Substitutions in a minibinder against a Panacea domain protein

The target was the antitoxin SocA-like Panacea domain-containing protein from Methanosarcinales.

Target sequence: MTQKEVLCKVLDVIGLGKPNMSQFDRRIQYQKIIYLLQSSGISLGYGFNWYIKGPYSSPLAHVLYEIDDAVYEENKNLVFIDNERIVKELNDFRNKLGDDINNVNYLEVLASLHYINKANFSGKGRFPDLRRRLLEAKPVLNEIDNIESLIKKAYDHLSKFN

Starting binder sequence: MSFSLLAQLIVEKAMNEWLELPFTGEEFDRAYVEIQKILEEAMAEKEGMTLEEFAKKLKKRLEEFNERFLEEKAAKQ

The predicted pose of the binder on its target:
């Protein structure tokens, strides 16, 4: 199975549907969700680096652009080897995010905090240090009205995506 | 006002202006990756500059990148 075929099935199971690539915020949303999915143990093979909006994978963006209506509809019902277990793992991931799967500000904070924790603190960062490092790296986040509550929420949920 | 905040505001303003240009999403996303490199280079060179000098230099680099990117787009057509 190709990365594209697998991605269609993943998008269907986690409830995102066919990719909408018309707006940059939607494209960033997919980036953060796939970053967190892979961090939680469901590897699709995308490498992520740090960019202006946090972790981002150019190869993932390329694959997402290749998924038109026909490609998506052909592959959304793909049956994995060990399908029942994999679908359960994808649903568990979907439930970890819940309604937050559509909150782009929260996803950016969560994925960025997760990346910093892994890259700079070996996964053992404490809230004050992670908060400080995030805001030093992305001071523009201070412009978000509820940034402190978003960072605290993200910190409290980091272990869900290990 | 820190250098990092000023740089991010300048870059975000440039990105917002680019969203109104006739680029495909894929073309914009390639530029997004390159803009990060421009930001990192500018931050590495900030020592000894005023905020005004830094802003002028960063804006010039973004404009030069935009001109080169538009030239490359035209050459592919």
């Amino acid at each position: 199975m190709t990365q594209k075929e697998v991605l269609c099935k993943v998008l269907d199971v986690i409830g995102l549907g066919k990719p909408n690539m018309s707006q940059f915020d939607r494209r960033i949303q997919y980036q953060k969700i796939i970053y967190l999915l892979q961090s939680s143990g469901i590897s699709l093979g995308y490498g992520f680096n740090w960019y202006i909006k946090g972790p981002y994978s150019s190869p993932l963006a390329h694959v997402l652009y290749e998924i038109d209506d026909a490609v998506y509809e052909e592959n959304k019902n793909l049956v994995f080897i060990d399908n029942e277990r994999i679908v359960k793992e994808l649903n568990d991931f979907r439930n970890k995010l819940g309604d937050d799967i559509n909150n782009v500000n929260y996803l950016e904070v969560l994925a960025s905090l997760h990346y910093i924790n892994k890259a700079n603190f070996s996964g053992k960062g404490r809230f004050p240090d992670l908060r400080r490092r995030l805001l030093e790296a992305k001071p523009v986040l201070n412009e978000i009205d509820n940034i402190e509550s978003l960072i605290k929420k993200a910190y409290d949920h980091l272990s869900k995506f290990n | 006002m820190s250098f990092s905040l000023l740089a991010q505001l300048i870059v975000e303003k440039a990105m917002n202006e680019w969203l109104e240009l006739p680029f495909t999403g894929e073309e914009f996303d390639r530029a997004y990756v390159e803009i990060q490199k421009i930001l990192e280079e500018a931050m590495a060179e900030k020592e000894g500059m005023t905020l005004e000098e830094f802003a002028k230099k960063l804006k010039k680099r973004l404009e030069e990148f935009n001109e080169r990117f538009l030239e490359e787009k035209a050459a592919k057509q």

All structures, and all judgments of whether binding rose, fell or held, were computed rather than measured.

Variant 1. Leu39Tyr altered helix 2 of the starting binder, which could not be placed reliably on the target, so the contacts of Leu39 were unknown. For this variant, the predicted affinity improved, and it became the baseline. Tyr39 lay against target Ile52, suggesting that the larger ring supplied a useful nonpolar contact with that loop.

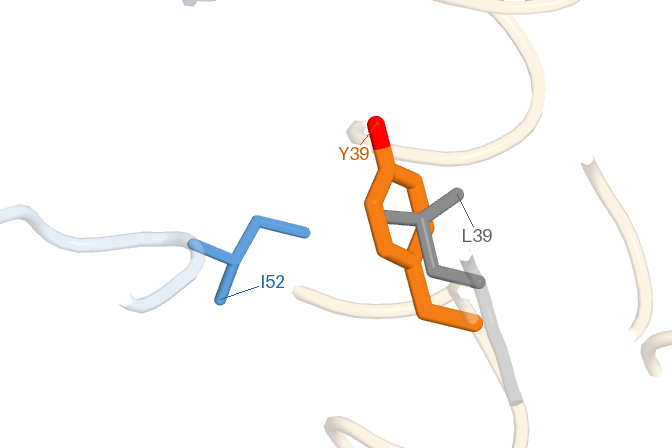
Leu39Tyr beside target Ile52, with the old side chain in gray, the new one in orange and the target in blue. These views use one predicted model apiece and draw its polar contacts as dashes; the description keeps to bonds found in a majority of the models.

Variant 2. Ser4Lys replaced a helix 1 serine that only grazed target Pro139. The modelled hold on the target became far tighter, and the substitution was kept. Lys4 rested on Pro139 and hydrogen-bonded to the backbone of target Glu136, while binder Leu9 gained contact with target Glu143. Lysine's length probably allowed both packing and a bond beyond serine's reach.

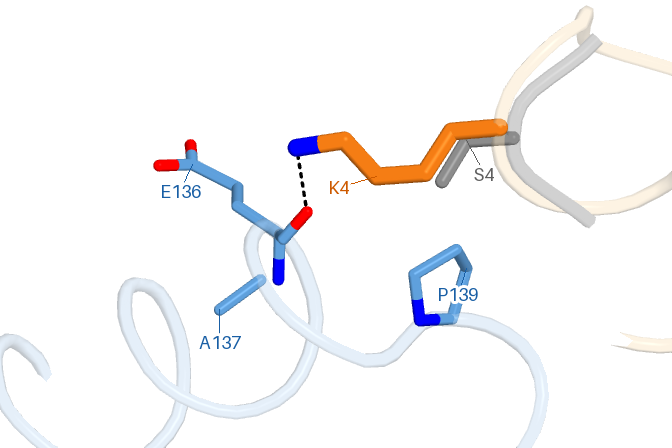
Ser4Lys with target Glu136, Ala137 and Pro139.

Variant 3. Glu20Ile changed a helix 1 residue that lay against target Phe24. Following this substitution, the complex was predicted to be about equally stable, and the baseline stood. Ile20 only brushed target Ser22 and Phe24, and a hydrogen bond to target Arg27 passed from the backbone of binder Leu19 to that of binder Phe23. The added hydrophobic surface apparently found little to cover.

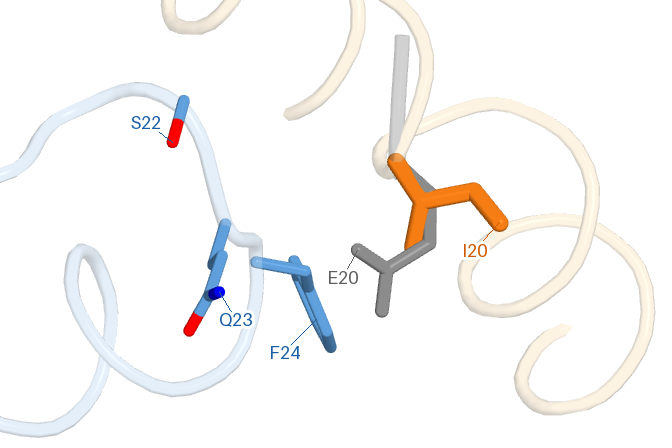
Glu20Ile with target Ser22, Gln23 and Phe24.

Variant 4. Phe28Ile removed a helix 2 ring that contacted target Phe24, Arg27 and Tyr56. Relative to the baseline, this was a far weaker predicted binder and was set aside. The new isoleucine kept only a glancing contact with Arg27. Among other shifts, binder Glu12 and Met15 lost their packing against target Val140 and Lys53, respectively. A short, branched side chain probably could not fill the ring's space.

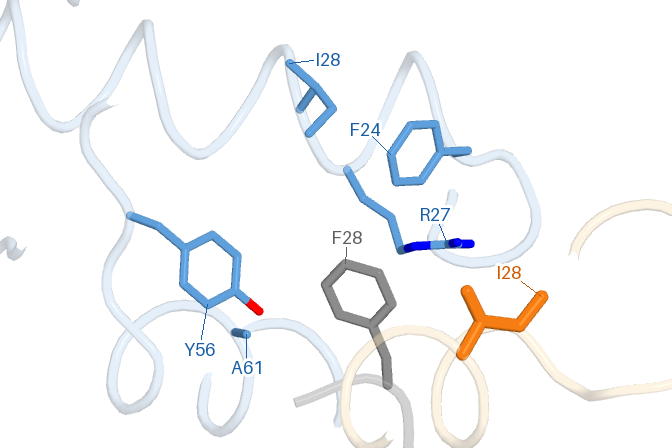
Phe28Ile with target Phe24, Arg27, Ile28, Tyr56 and Ala61.

Variant 5. Leu5Gln placed an amide in helix 1 where leucine had covered target Pro139 and Val140. According to the structural model, it greatly decreased binding, so Leu5 stayed. No reliable bound arrangement emerged, plausibly because a polar group was poorly suited to this nonpolar patch.

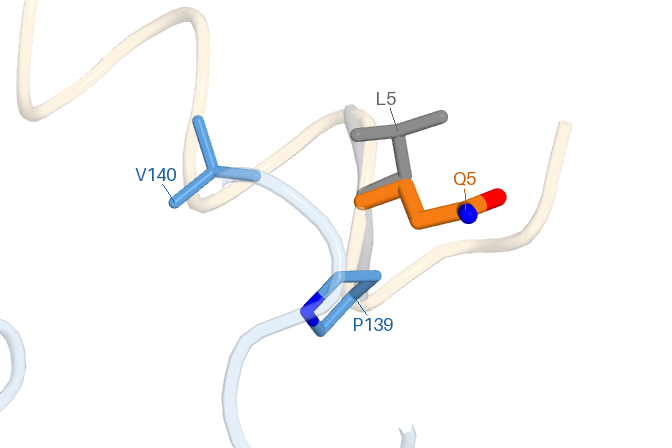
Leu5Gln laid onto the earlier design's pose, with target Pro139 and Val140.

Variant 6. Leu5Gln+Gln8His paired the same substitution with another in helix 1. Gln8 had touched target Ile52, Lys138, Pro139 and Val140 and hydrogen-bonded to the backbone of target Ala137 and Val140. With both introduced, the computed verdict was severe impairment, and neither was kept. The binder again could not be placed with confidence. Because Leu5Gln alone had done the same, the effect of His8 remained unresolved.

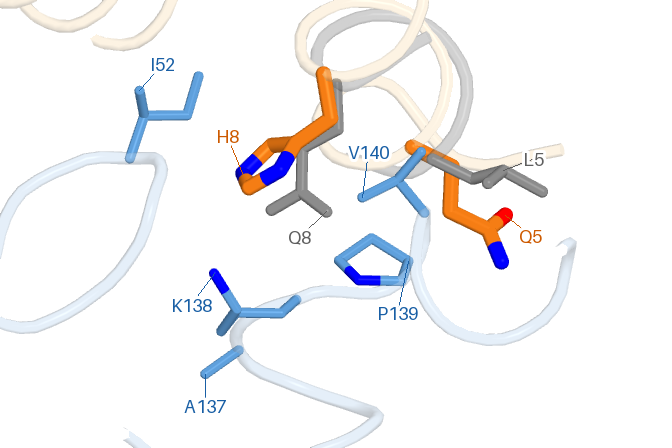
Leu5Gln+Gln8His with target Ile52, Ala137, Lys138, Pro139 and Val140.

Variant 7. Tyr32Leu replaced a helix 2 tyrosine nestled among target Phe24, Ile28, Tyr51 and Tyr56. For this variant, the predicted affinity declined sharply, and the baseline was unchanged. The binding mode became uncertain. Leucine, although hydrophobic, presumably lacked the shape needed to fit this largely aromatic cluster.

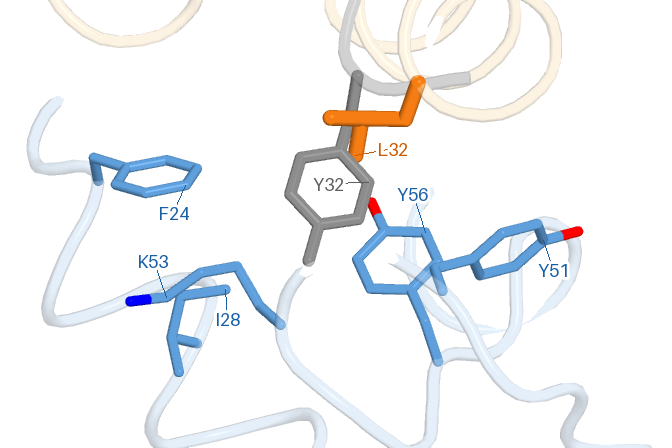
Tyr32Leu with target Phe24, Ile28, Tyr51, Lys53 and Tyr56.

Variant 8. Tyr32Trp put a larger ring system into the same cluster. The modelled hold on the target became far looser, and Tyr32 was retained. Trp32 kept all of tyrosine's partners and added target Lys53, so the contacts alone did not explain the loss. Together with the leucine result, this suggested a need for tyrosine's particular size or its hydroxyl.

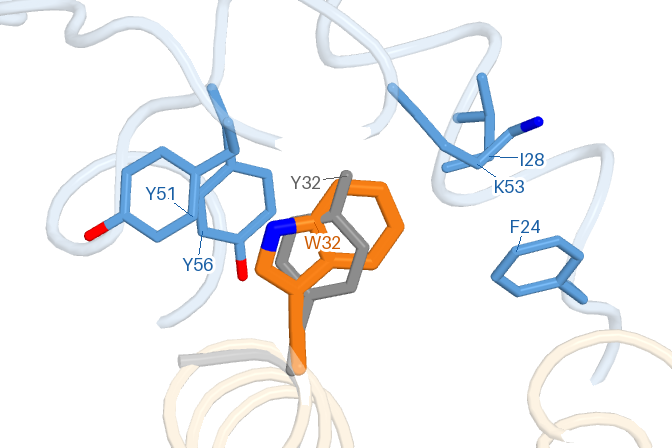
Tyr32Trp with target Phe24, Ile28, Tyr51, Lys53 and Tyr56.

Variant 9. Gly25Ser added a side chain in helix 2, where glycine had skimmed target Ala61, His62 and Tyr65. Following this substitution, the complex was predicted to be less stable, and Gly25 stayed. Ser25 hydrogen-bonded to target Arg27 and, through its backbone, to Tyr65, which it also leaned against. Binder Tyr32 gained contacts with target Lys53. However, binder Leu5 and Phe28 lost their packing against target Val140 and Tyr56, respectively, and binder Leu19 lost its backbone bond to Arg27. Accommodating serine may have cost more than the new bonds returned.

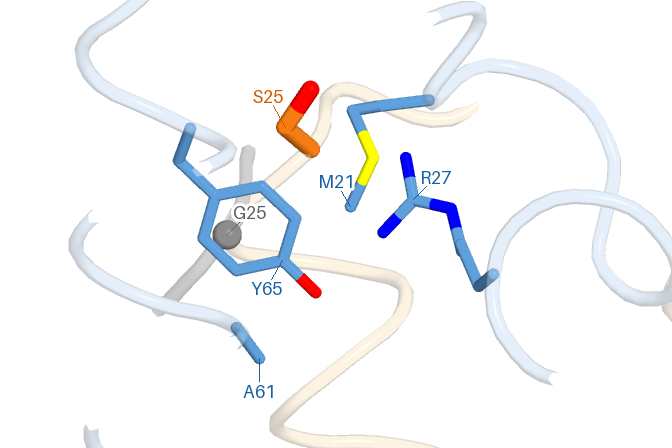
Gly25Ser with target Met21, Arg27, Ala61 and Tyr65.

Variant 10. Tyr39Asp exchanged the ring lying on target Ile52 for a short acidic side chain. Relative to the baseline, this was a far weaker predicted binder and was discarded. No dependable placement on the target was found. With tyrosine also preferred over leucine, the position appeared to need a large ring beside Ile52, where a carboxylate would be poorly accommodated.

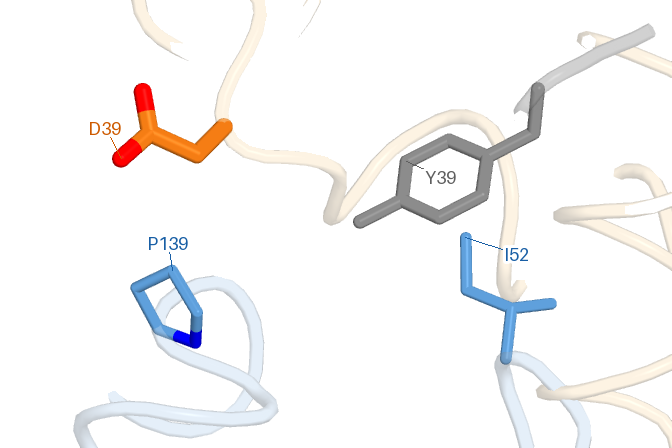
Tyr39Asp laid onto the earlier design's pose, with target Ile52 and Pro139.

Variant 11. Leu19Glu+Glu26Ser altered both helices. In helix 1, Leu19 had contacted target Phe24 and bonded through its backbone to target Arg27; in helix 2, Glu26 had scarcely reached target His62. According to the structural model, the pair decreased binding, and it was dropped. Glu19 made no lasting target contact, although Ser26 settled against His62 and binder Phe23 against Arg27. Lost nonpolar contact with Phe24 was a plausible cause, but neither substitution was tested alone.

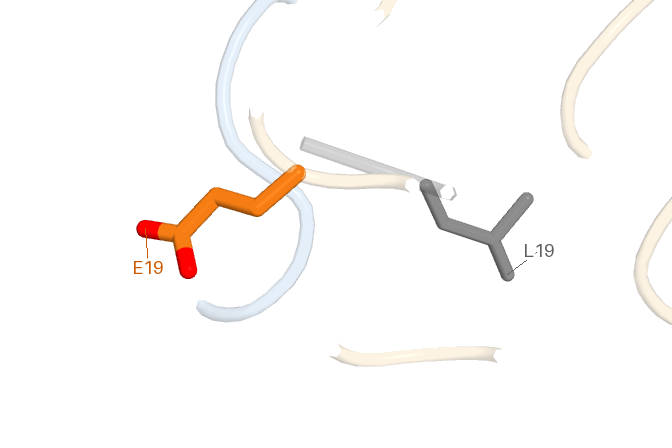
Leu19Glu, with the old binder laid onto the new pose and no target residue near enough to be drawn.

Variant 12. Leu5Met put a longer, flexible side chain in place of the leucine on target Pro139 and Val140. With it introduced, the computed verdict was essentially no change, and the baseline stood. Met5 kept Pro139 and traded Val140 for target Glu143. Set against the glutamine result, this implied that nonpolar character mattered more here than exact shape.

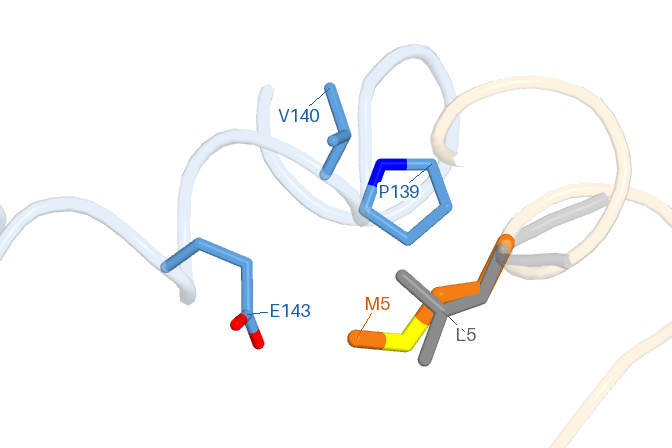
Leu5Met with target Pro139, Val140 and Glu143.

Variant 13. Gln36Ile replaced a helix 2 glutamine that lay against target Tyr51 and hydrogen-bonded to the backbone of target Ile52. For this variant, the predicted affinity declined steeply, so Gln36 remained. The model gave no trustworthy bound structure. Isoleucine's side chain cannot form hydrogen bonds, which probably deprived the binder of an anchor on this loop.

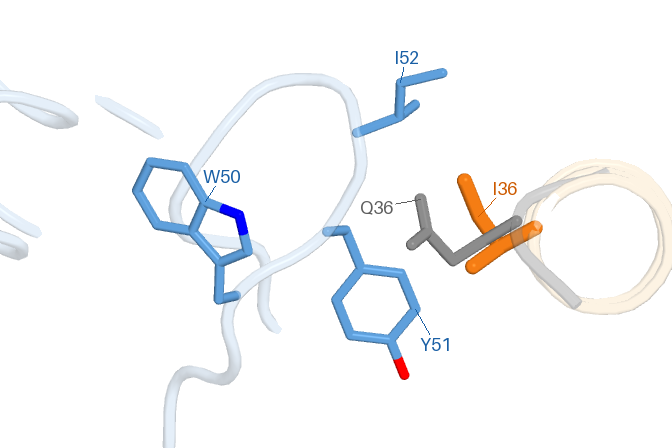
Gln36Ile with target Trp50, Tyr51 and Ile52.

Variant 14. Leu19Ser+Val33Pro changed the leucine that engaged target Phe24 and Arg27, along with a helix 2 valine resting on target Tyr51. Following these substitutions, the complex was predicted to be far less stable, and both were rejected. Ser19 had no persistent target partner, while Pro33 still met Tyr51. Binder Tyr32 gained a bond to the backbone of target Lys53, but binder Gln8 and Met15 lost target Ile52, and binder Asp29 lost its bond to target Ser58. Helix distortion by proline, loss of the leucine, or both could have been responsible.

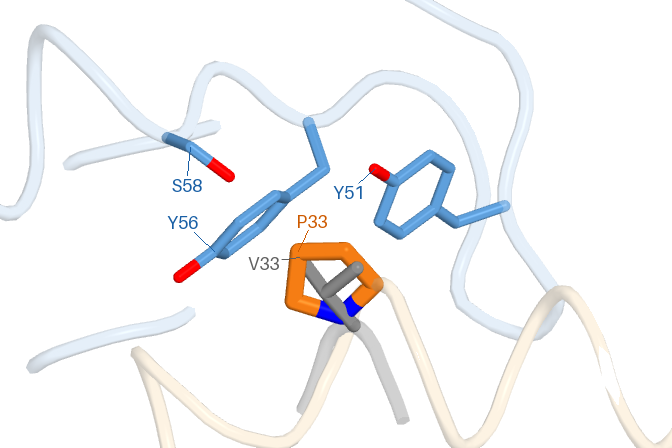
Val33Pro with target Tyr51, Tyr56 and Ser58.

Variant 15. Glu20Gln+Phe23Met neutralized the glutamate lying on target Phe24 and replaced a loop residue that lightly touched target Arg27 and Tyr65. Relative to the baseline, this was a stronger predicted binder, and both substitutions were carried forward. Gln20 stayed against Phe24 and added a hydrogen bond to its backbone, while Met23 made the same faint contacts as before. An amide can donate a bond that glutamate and isoleucine side chains cannot, which may have helped, but the contributions were not separated.

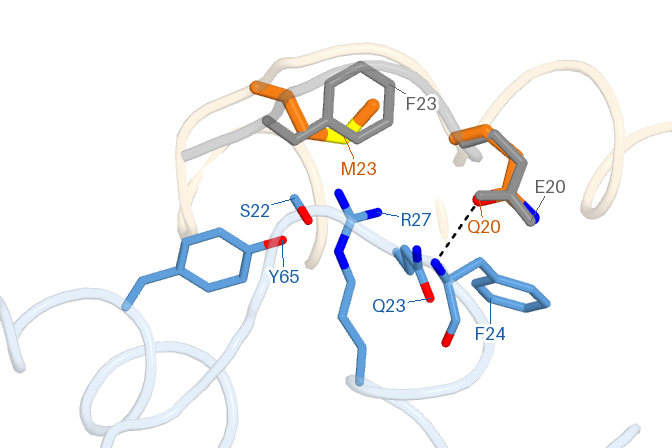
Glu20Gln+Phe23Met with target Ser22, Gln23, Phe24, Arg27 and Tyr65.

Variant 16. Leu19Phe enlarged the helix 1 residue that contacted target Phe24 and bonded through its backbone to target Arg27. According to the structural model, it increased binding, and it was adopted. Phe19 kept the same partners, so no new contact explained the gain. Closer ring-to-ring packing with Phe24 was one possibility, consistent with the poorer results for the pairs containing Glu19 or Ser19.

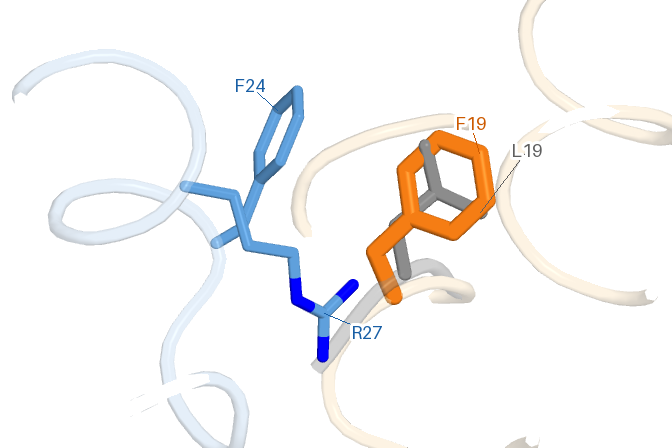
Leu19Phe with target Phe24 and Arg27.

The best design overall was variant 16, which carried Ser4Lys+Leu19Phe+Glu20Gln+Phe23Met+Leu39Tyr. It was predicted to bind far better than the start and had a confidently modelled interface, although Gln20 and Met23 were not among its steady contacts.

Final binder sequence: MSFKLLAQLIVEKAMNEWFQLPMTGEEFDRAYVEIQKIYEEAMAEKEGMTLEEFAKKLKKRLEEFNERFLEEKAAKQ

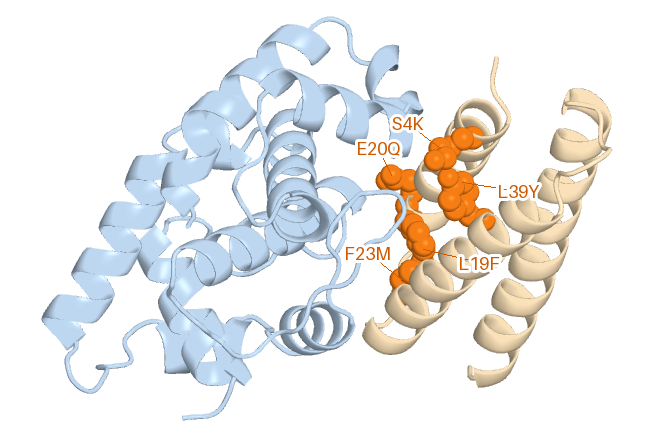
The whole final complex, with the target in pale blue, the binder in pale orange and side chains that differ from the start as orange spheres.

Against this target, the predictions favored nonpolar packing supported by hydrogen bonds to the target backbone. On binder helix 1, they preferred Lys4 reaching target Glu136, leucine or methionine at position 5 against target Pro139, and Phe19 against target Phe24. On helix 2, they preferred Phe28 and Tyr32 beside target Phe24 and Tyr56, the Gln36 amide and Tyr39 ring at target Ile52, and glycine over serine at position 25.

Other binder residues contributed contacts but were not tested individually. Gln8 bonded to the backbone of target Ala137 and Val140, Glu12 formed a salt bridge with target Lys53, Met15 spanned target Phe24, Ile52 and Lys53, and Asp29 bonded to target Tyr56, Ser58 and His62.

The predictions disfavored smaller, nonaromatic side chains at binder positions 28, 32 and 39, tryptophan at 32, a polar residue at 5 and loss of the amide at 36. On the weaker evidence of paired substitutions, they also argued against polar residues at 19 and proline within helix 2.